Nanobody binding to a Halorhodospira phosphopantetheine-binding protein

This site on a phosphopantetheine-binding protein from Halorhodospira posed a problem of mixed chemistry. Its helices and loops offered arginines, acidic side chains, a tyrosine ring and exposed backbone, so a binder had to match charge and shape without burying polar groups unpaired. All structures and binding changes described here were computed, not measured.

Target sequence: MTEETEARIERALREALTEIVPEADVGRLDAERTLHAQLGLDSVDFLRFQAALERTAGVSIPGAHGYRLATLDGCRRYLREKLLAG

Starting nanobody: EVQLVESGGGLVQTGGSLRLSCTASGSISSIIAAGWYRQVPGTQYELVAGIVGSGETFYEDSVKGRFTISRDNAKNTLYLQMNSLKPEDTGMYYCAGDYRGSPHPSWGQGTQVTVSS

Numbering ran sequentially along each chain, without an antibody scheme. Every mutated residue belonged to the binder, and every contact partner to the target. Each mutant was made from, and compared with, the working design, meaning the best so far.

The first mutant combined Val52Ser in CDR2 with Pro105Ala in CDR3. Val52 had rested against the target's Thr34 and Thr71, and Pro105 against Arg68. The predicted outcome was a large loss of affinity. No reliable complex emerged. Both mutations removed nonpolar surface, which may have loosened the fit.

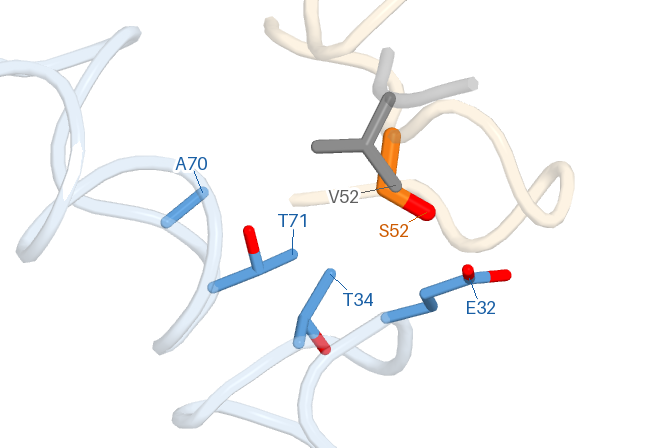
Val52Ser near target Thr34 and Thr71, with the old side chain gray, the new one orange and target residues blue. Dashes in these pictures mark polar contacts in a single prediction; the text counts only contacts that most of the models share.

Ser54Leu in CDR2 and Tyr99Val in CDR3 replaced residues that had only grazed the target's Glu32 and Arg77, respectively. This mutant was modelled as a much weaker binder. Its position on the target was uncertain, and such faint original contacts did not explain the result.

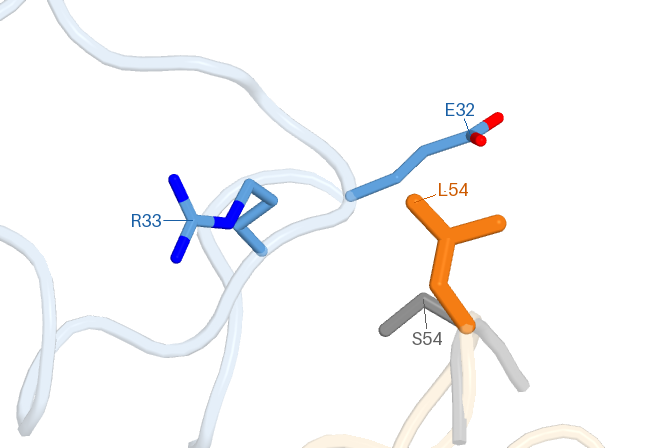
Ser54Leu, overlaid on the earlier pose, near target Glu32 and Arg33.

Phe58Pro, Gly97Phe and Pro103Tyr came together. Phe58, in CDR2, had lain against the target's His36, Tyr67 and Ala70, while in CDR3 Gly97 had brushed Tyr67 and Pro103 had brushed Glu81. By the model's reckoning, the mutant bound far less well. It had no dependable pose. Proline would remove both a ring and a backbone hydrogen-bond donor at 58, though the other mutations could have contributed.

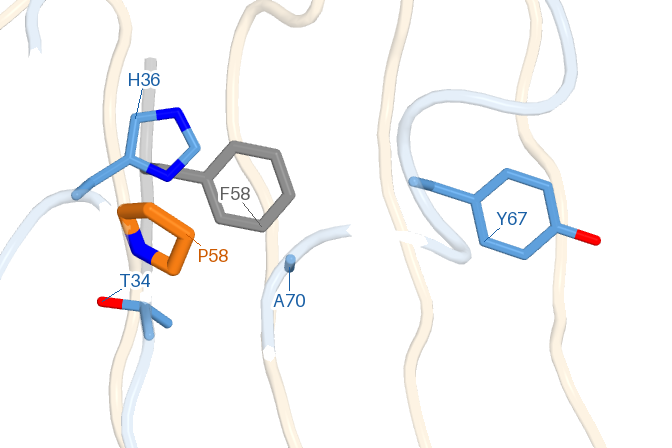
Phe58Pro near target His36, Tyr67 and Ala70.

Ile32Trp, Arg100Gly and Ser102Ile all lay near the target's Arg77, which Ile32 of CDR1 had pressed against and the two CDR3 residues had skimmed. The complex was predicted to form much less readily. Trp32 still met Arg77, but Gly100 and Ile102 made no lasting contact, and Pro105 left Arg68. CDR3 may have shifted.

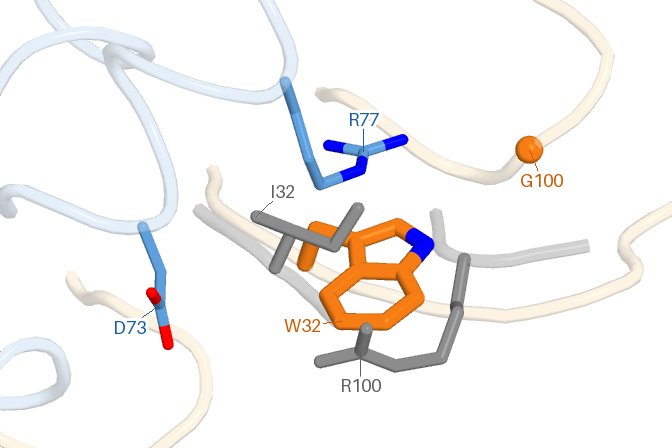
Ile32Trp and Arg100Gly near target Asp73 and Arg77.

Glu56Tyr was paired with Gly97Asn. Glu56, in CDR2, had nestled against the target's Arg33 and Thr34, forming a salt bridge with the arginine and hydrogen bonds to the threonine's side chain and backbone. Gly97 had brushed Tyr67. The pair greatly diminished predicted binding. No convincing complex remained, perhaps partly because tyrosine could not supply the negative charge.

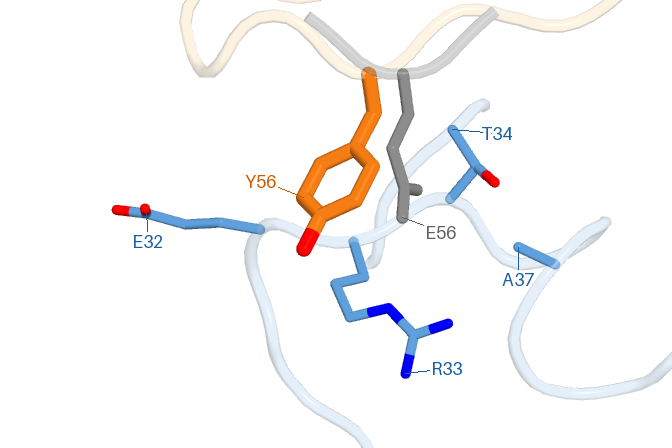
Glu56Tyr near target Arg33 and Thr34.

Glu56Gln, Phe58Tyr and Pro103Glu altered the partner of target Arg33, the ring beside His36, Tyr67 and Ala70, and the proline near Glu81. Computed binding was inferior to the working design's. Gln56 kept the hydrogen bonds but lost the salt bridge, Tyr58 lost touch with Tyr67, and Glu103 still grazed Glu81. A new hydrogen bond from binder Ser54 to the Glu32 backbone apparently did not compensate.

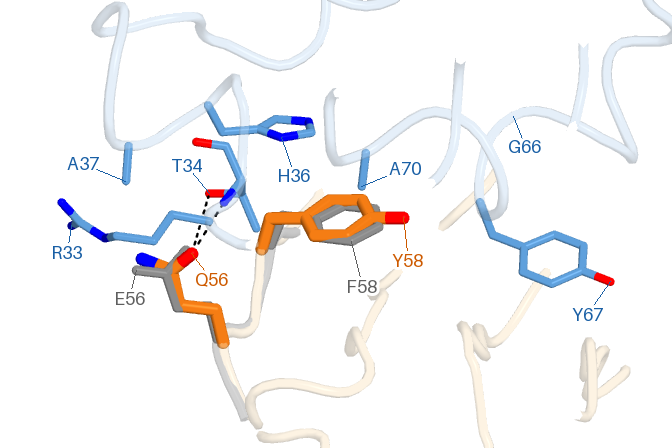
Glu56Gln and Phe58Tyr near target Arg33, Thr34, His36, Tyr67 and Ala70.

Ile32Phe, Val52Glu and Phe58Leu changed the residues lying against target Arg77, the Thr34 and Thr71 pair, and the patch around His36. Predicted affinity fell steeply. The mutant could not be placed reliably. Burying a charge between the threonines was one possible cost, and losing the ring at 58 another.

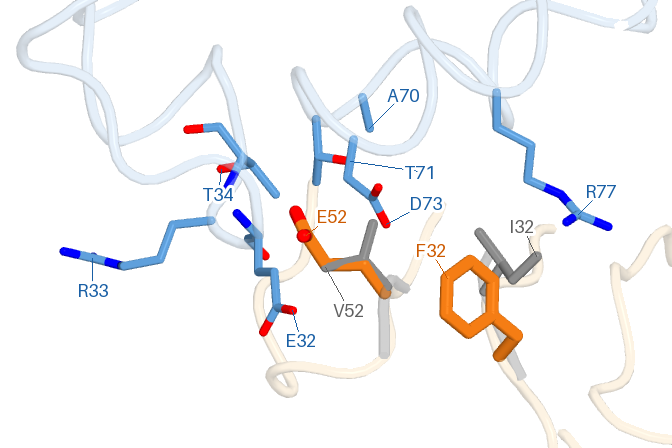
Val52Glu and Ile32Phe, overlaid on the earlier pose, near target Thr34, Thr71 and Arg77.

Glu56Gln returned with Phe58Arg and Gly97Leu, at the positions facing target Arg33, His36 and Tyr67, respectively. The model made this a much weaker binder. Its pose was unresolved. Removing an acid and adding a base near Arg33 plausibly spoiled the charge match.

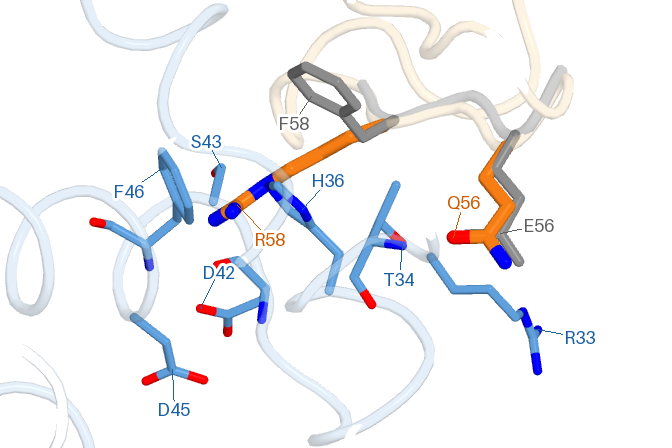
Phe58Arg and Glu56Gln, overlaid on the earlier pose, near target Arg33, Thr34 and His36.

Phe58Ala, made alone, removed the ring that had covered the target's His36, Tyr67 and Ala70. By the model's estimate, binding was far poorer. No trustworthy complex was found, suggesting that a methyl group was too small to fill this patch.

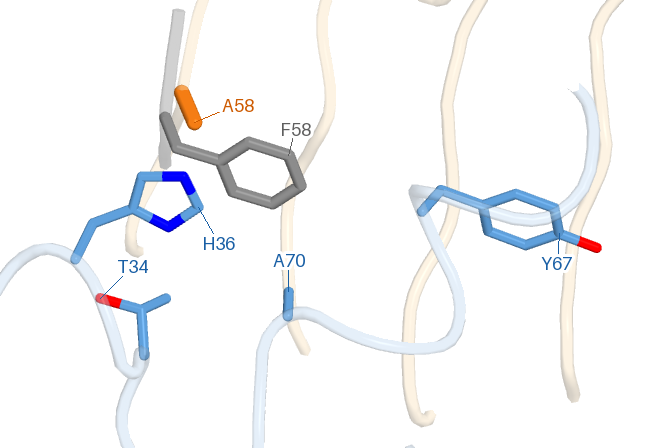
Phe58Ala near target His36, Tyr67 and Ala70.

Asp98Lys reversed a charge in CDR3. Asp98 had lain against the target's Tyr67 and Arg68 and formed salt bridges with Arg68 and Arg77. The complex was expected to form far less readily. The binder found no settled position, probably because attraction to the arginines had become repulsion.

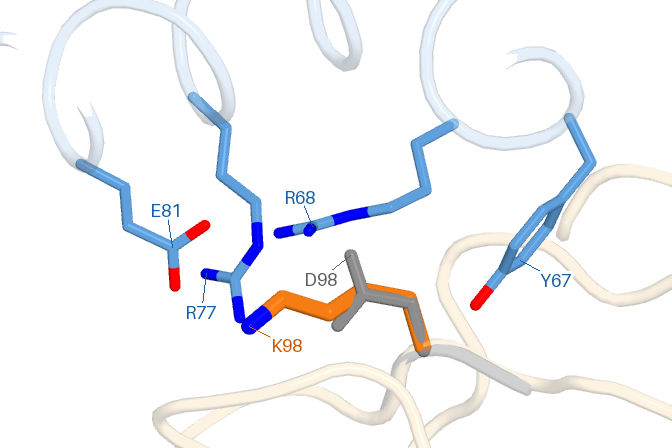
Asp98Lys, overlaid on the earlier pose, near target Tyr67, Arg68 and Arg77.

Glu56Met and Ala96Gly replaced the acid paired with target Arg33 and a small CDR3 residue touching Tyr67. Together they sharply reduced predicted binding. The pose was uncertain, and either the missing charge or the missing methyl group could have been responsible.

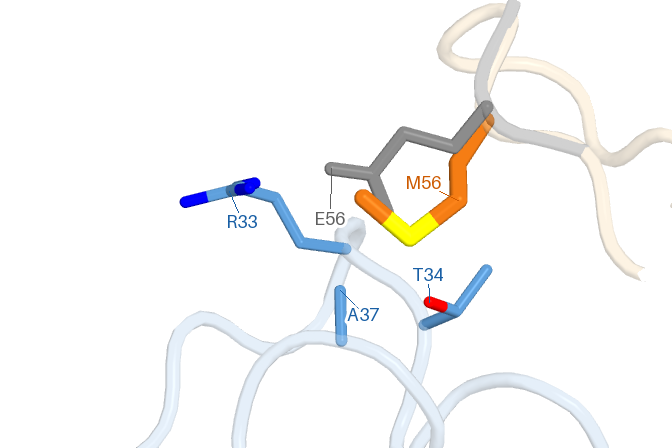
Glu56Met, overlaid on the earlier pose, near target Arg33 and Thr34.

Ala34Ile enlarged a CDR1 residue that had just reached the target's Tyr67. Modelled binding was markedly inferior. Ile34 touched Tyr67 no more closely, and the binder's framework Tyr37 lost its hydrogen bond to the backbone of target Gly63. The branched side chain may have disturbed the neighbouring fit.

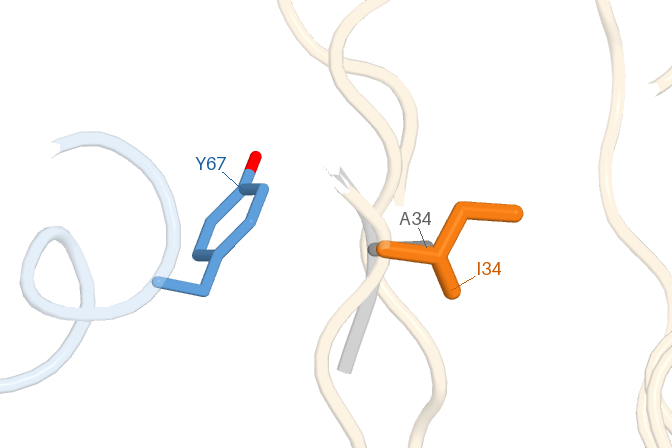
Ala34Ile near target Tyr67.

Phe58Asn put a small amide where the ring had met target His36, Tyr67 and Ala70. The prediction was a loss of affinity, though a less severe one than with alanine. Asn58 kept only the His36 contact, so it seemed to replace just part of the ring's surface.

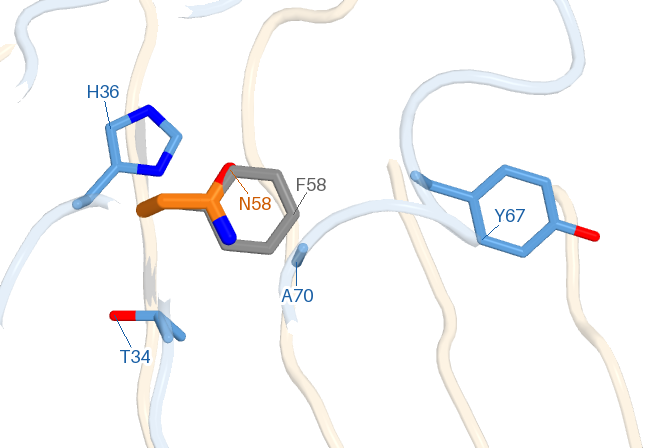
Phe58Asn near target His36, Tyr67 and Ala70.

Ile28Leu, Ser54Asn and Pro103Glu were combined next. Ile28, in CDR1, had made no lasting contact, while Ser54 and Pro103 had grazed target Glu32 and Glu81. The mutant was predicted to bind more strongly and became the working design. Asn54 hydrogen-bonded to the Glu32 backbone, Leu28 and Glu103 stayed clear of the target, and Glu56 lost its bond to the Thr34 side chain. The new bond may have helped, but no mutation was tested alone.

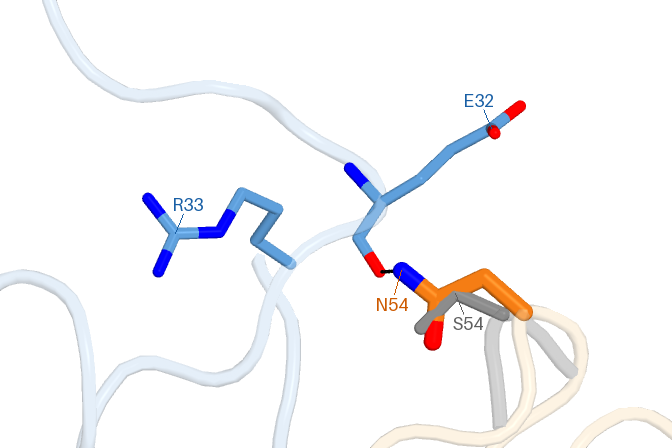
Ser54Asn near target Glu32 and Arg33.

Asp98Glu lengthened the acid that had rested on target Arg68 and formed salt bridges with both Arg68 and Arg77. By the model's reckoning it bound better, and it was carried forward. Glu98 kept its Arg68 contacts but lost the Arg77 bridge. The extra reach might have improved the pairing with Arg68, although the contacts alone did not explain the gain.

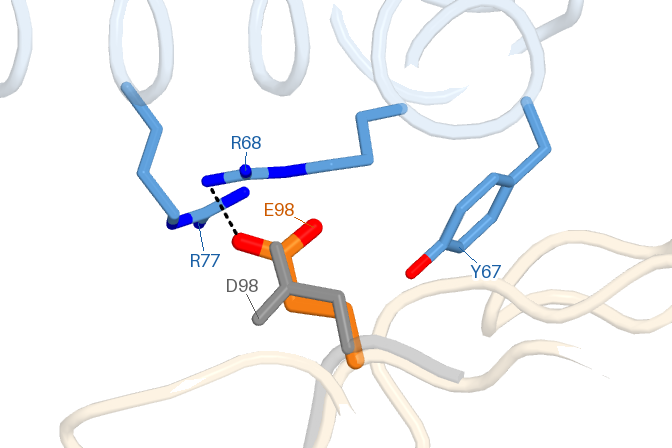
Asp98Glu near target Tyr67, Arg68 and Arg77.

Gly97Leu added a side chain to a residue whose backbone now hydrogen-bonded to target Tyr67. The complex was predicted to form about as readily, and glycine was retained. The backbone bond survived, binder Glu98 gained contact with Tyr67, and binder His104 hydrogen-bonded to Arg68 as Pro105 left it. Leucine appeared to fit here, so it was probably not the main liability in its earlier combination.

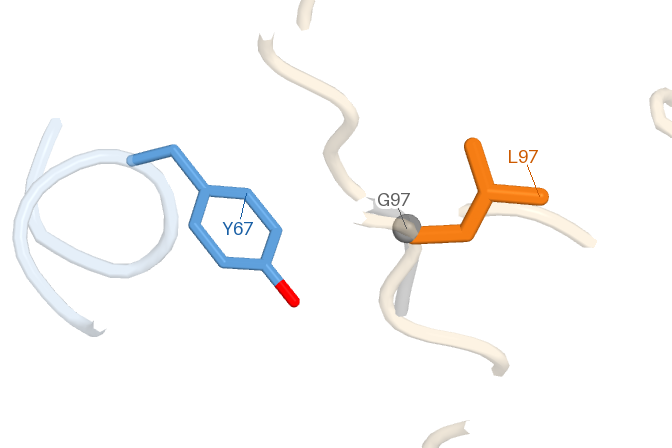
Gly97Leu near target Tyr67.

Ala33Phe, Ala34Val and Gly97Leu enlarged residues around target Tyr67, which Ala33 of CDR1 had pressed against, Ala34 had grazed and Gly97 had hydrogen-bonded. Predicted binding was greatly diminished. No reliable pose remained. Since Gly97Leu alone had been tolerated, crowding from one or both CDR1 mutations was the likelier cause.

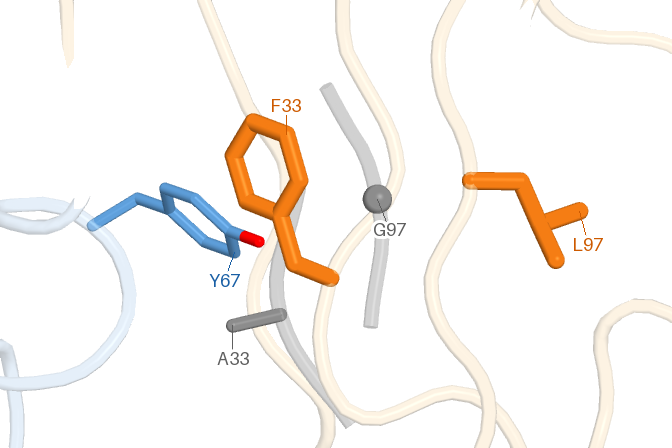
Ala33Phe and Gly97Leu near target Tyr67.

Ile32Leu reshaped the residue against target Arg77, and His104Pro replaced a CDR3 residue with no lasting contact. Computed binding was superior, and both mutations joined the working design. Leu32 stayed against Arg77, Pro104 brushed Tyr67 and Arg68, and Glu98 regained the Arg77 salt bridge while Pro105 left Arg68. Proline may have steadied the loop, or leucine may have suited Arg77 better.

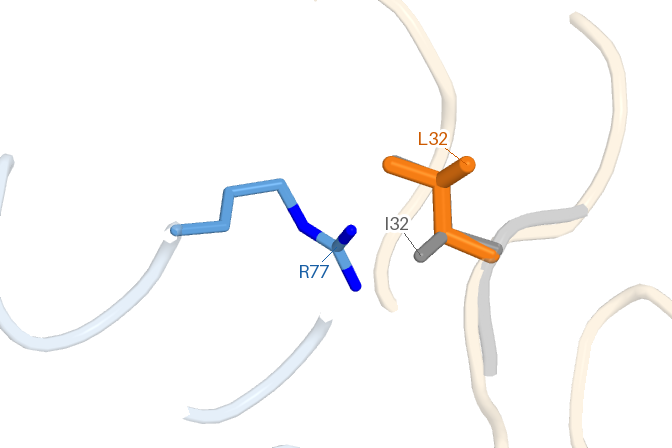
Ile32Leu near target Arg77.

Glu56Ile, Tyr59Trp and Gly97Ala came together. Glu56 had held target Arg33 and the Thr34 backbone, Tyr59 of CDR2 had skimmed Ser43, and Gly97 had hydrogen-bonded to Tyr67. The predicted outcome was a large loss of affinity. The pose was uncertain. With even leucine tolerated at 97, suspicion fell on the lost acid or the bulkier residue at 59.

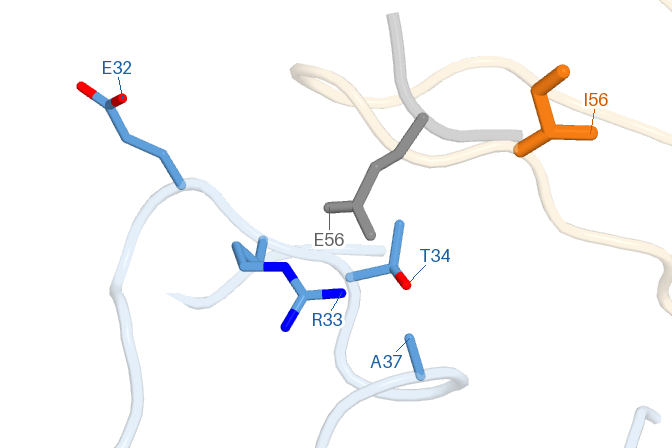
Glu56Ile, overlaid on the earlier pose, near target Arg33 and Thr34.

The best design overall carried Ile28Leu, Ile32Leu, Ser54Asn, Asp98Glu, Pro103Glu and His104Pro. It was predicted to bind far better than the starting nanobody, with a confidently modelled interface.

Final sequence: EVQLVESGGGLVQTGGSLRLSCTASGSLSSILAAGWYRQVPGTQYELVAGIVGNGETFYEDSVKGRFTISRDNAKNTLYLQMNSLKPEDTGMYYCAGEYRGSEPPSWGQGTQVTVSS

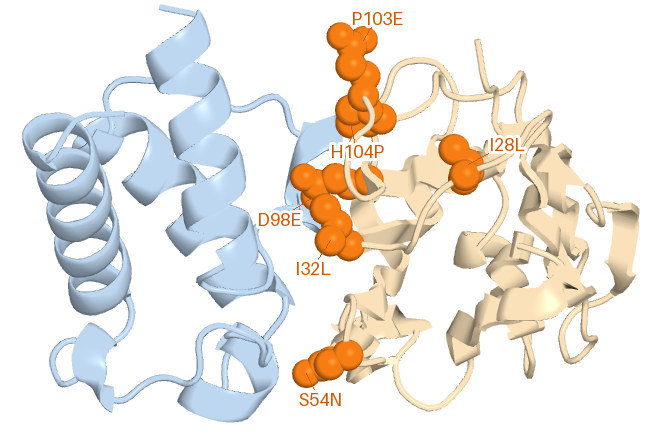
The final complex, with the target pale blue, the binder pale orange and side chains that differ from the start shown as orange spheres.

The predictions favored acids opposite the target's arginines. Binder position 98, facing Arg68 and Arg77, did best with glutamate. Every mutant that replaced Glu56, the partner of Arg33, fared worse, although each carried other mutations. Phenylalanine was preferred at 58, against His36 and Ala70. With less certain individual credit, the best design also used valine at 52 against the threonines, leucine at 32 against Arg77, asparagine at 54 beside the Glu32 backbone and proline at 104.

Around target Tyr67, the predictions favored keeping the binder's Ala33, Ala34 and Ala96 small, while position 97 accepted glycine or leucine. The framework also carried part of the interface, though it was never varied: Tyr37 hydrogen-bonded to the target backbone around Gly63 to Tyr67, Leu47 and Trp107 lay against Tyr67 and Ala64, and Glu60 and Asp61 bonded to Ser43. The clearest things to avoid were a positive charge at 98, a small side chain at 58 and branched bulk at 34.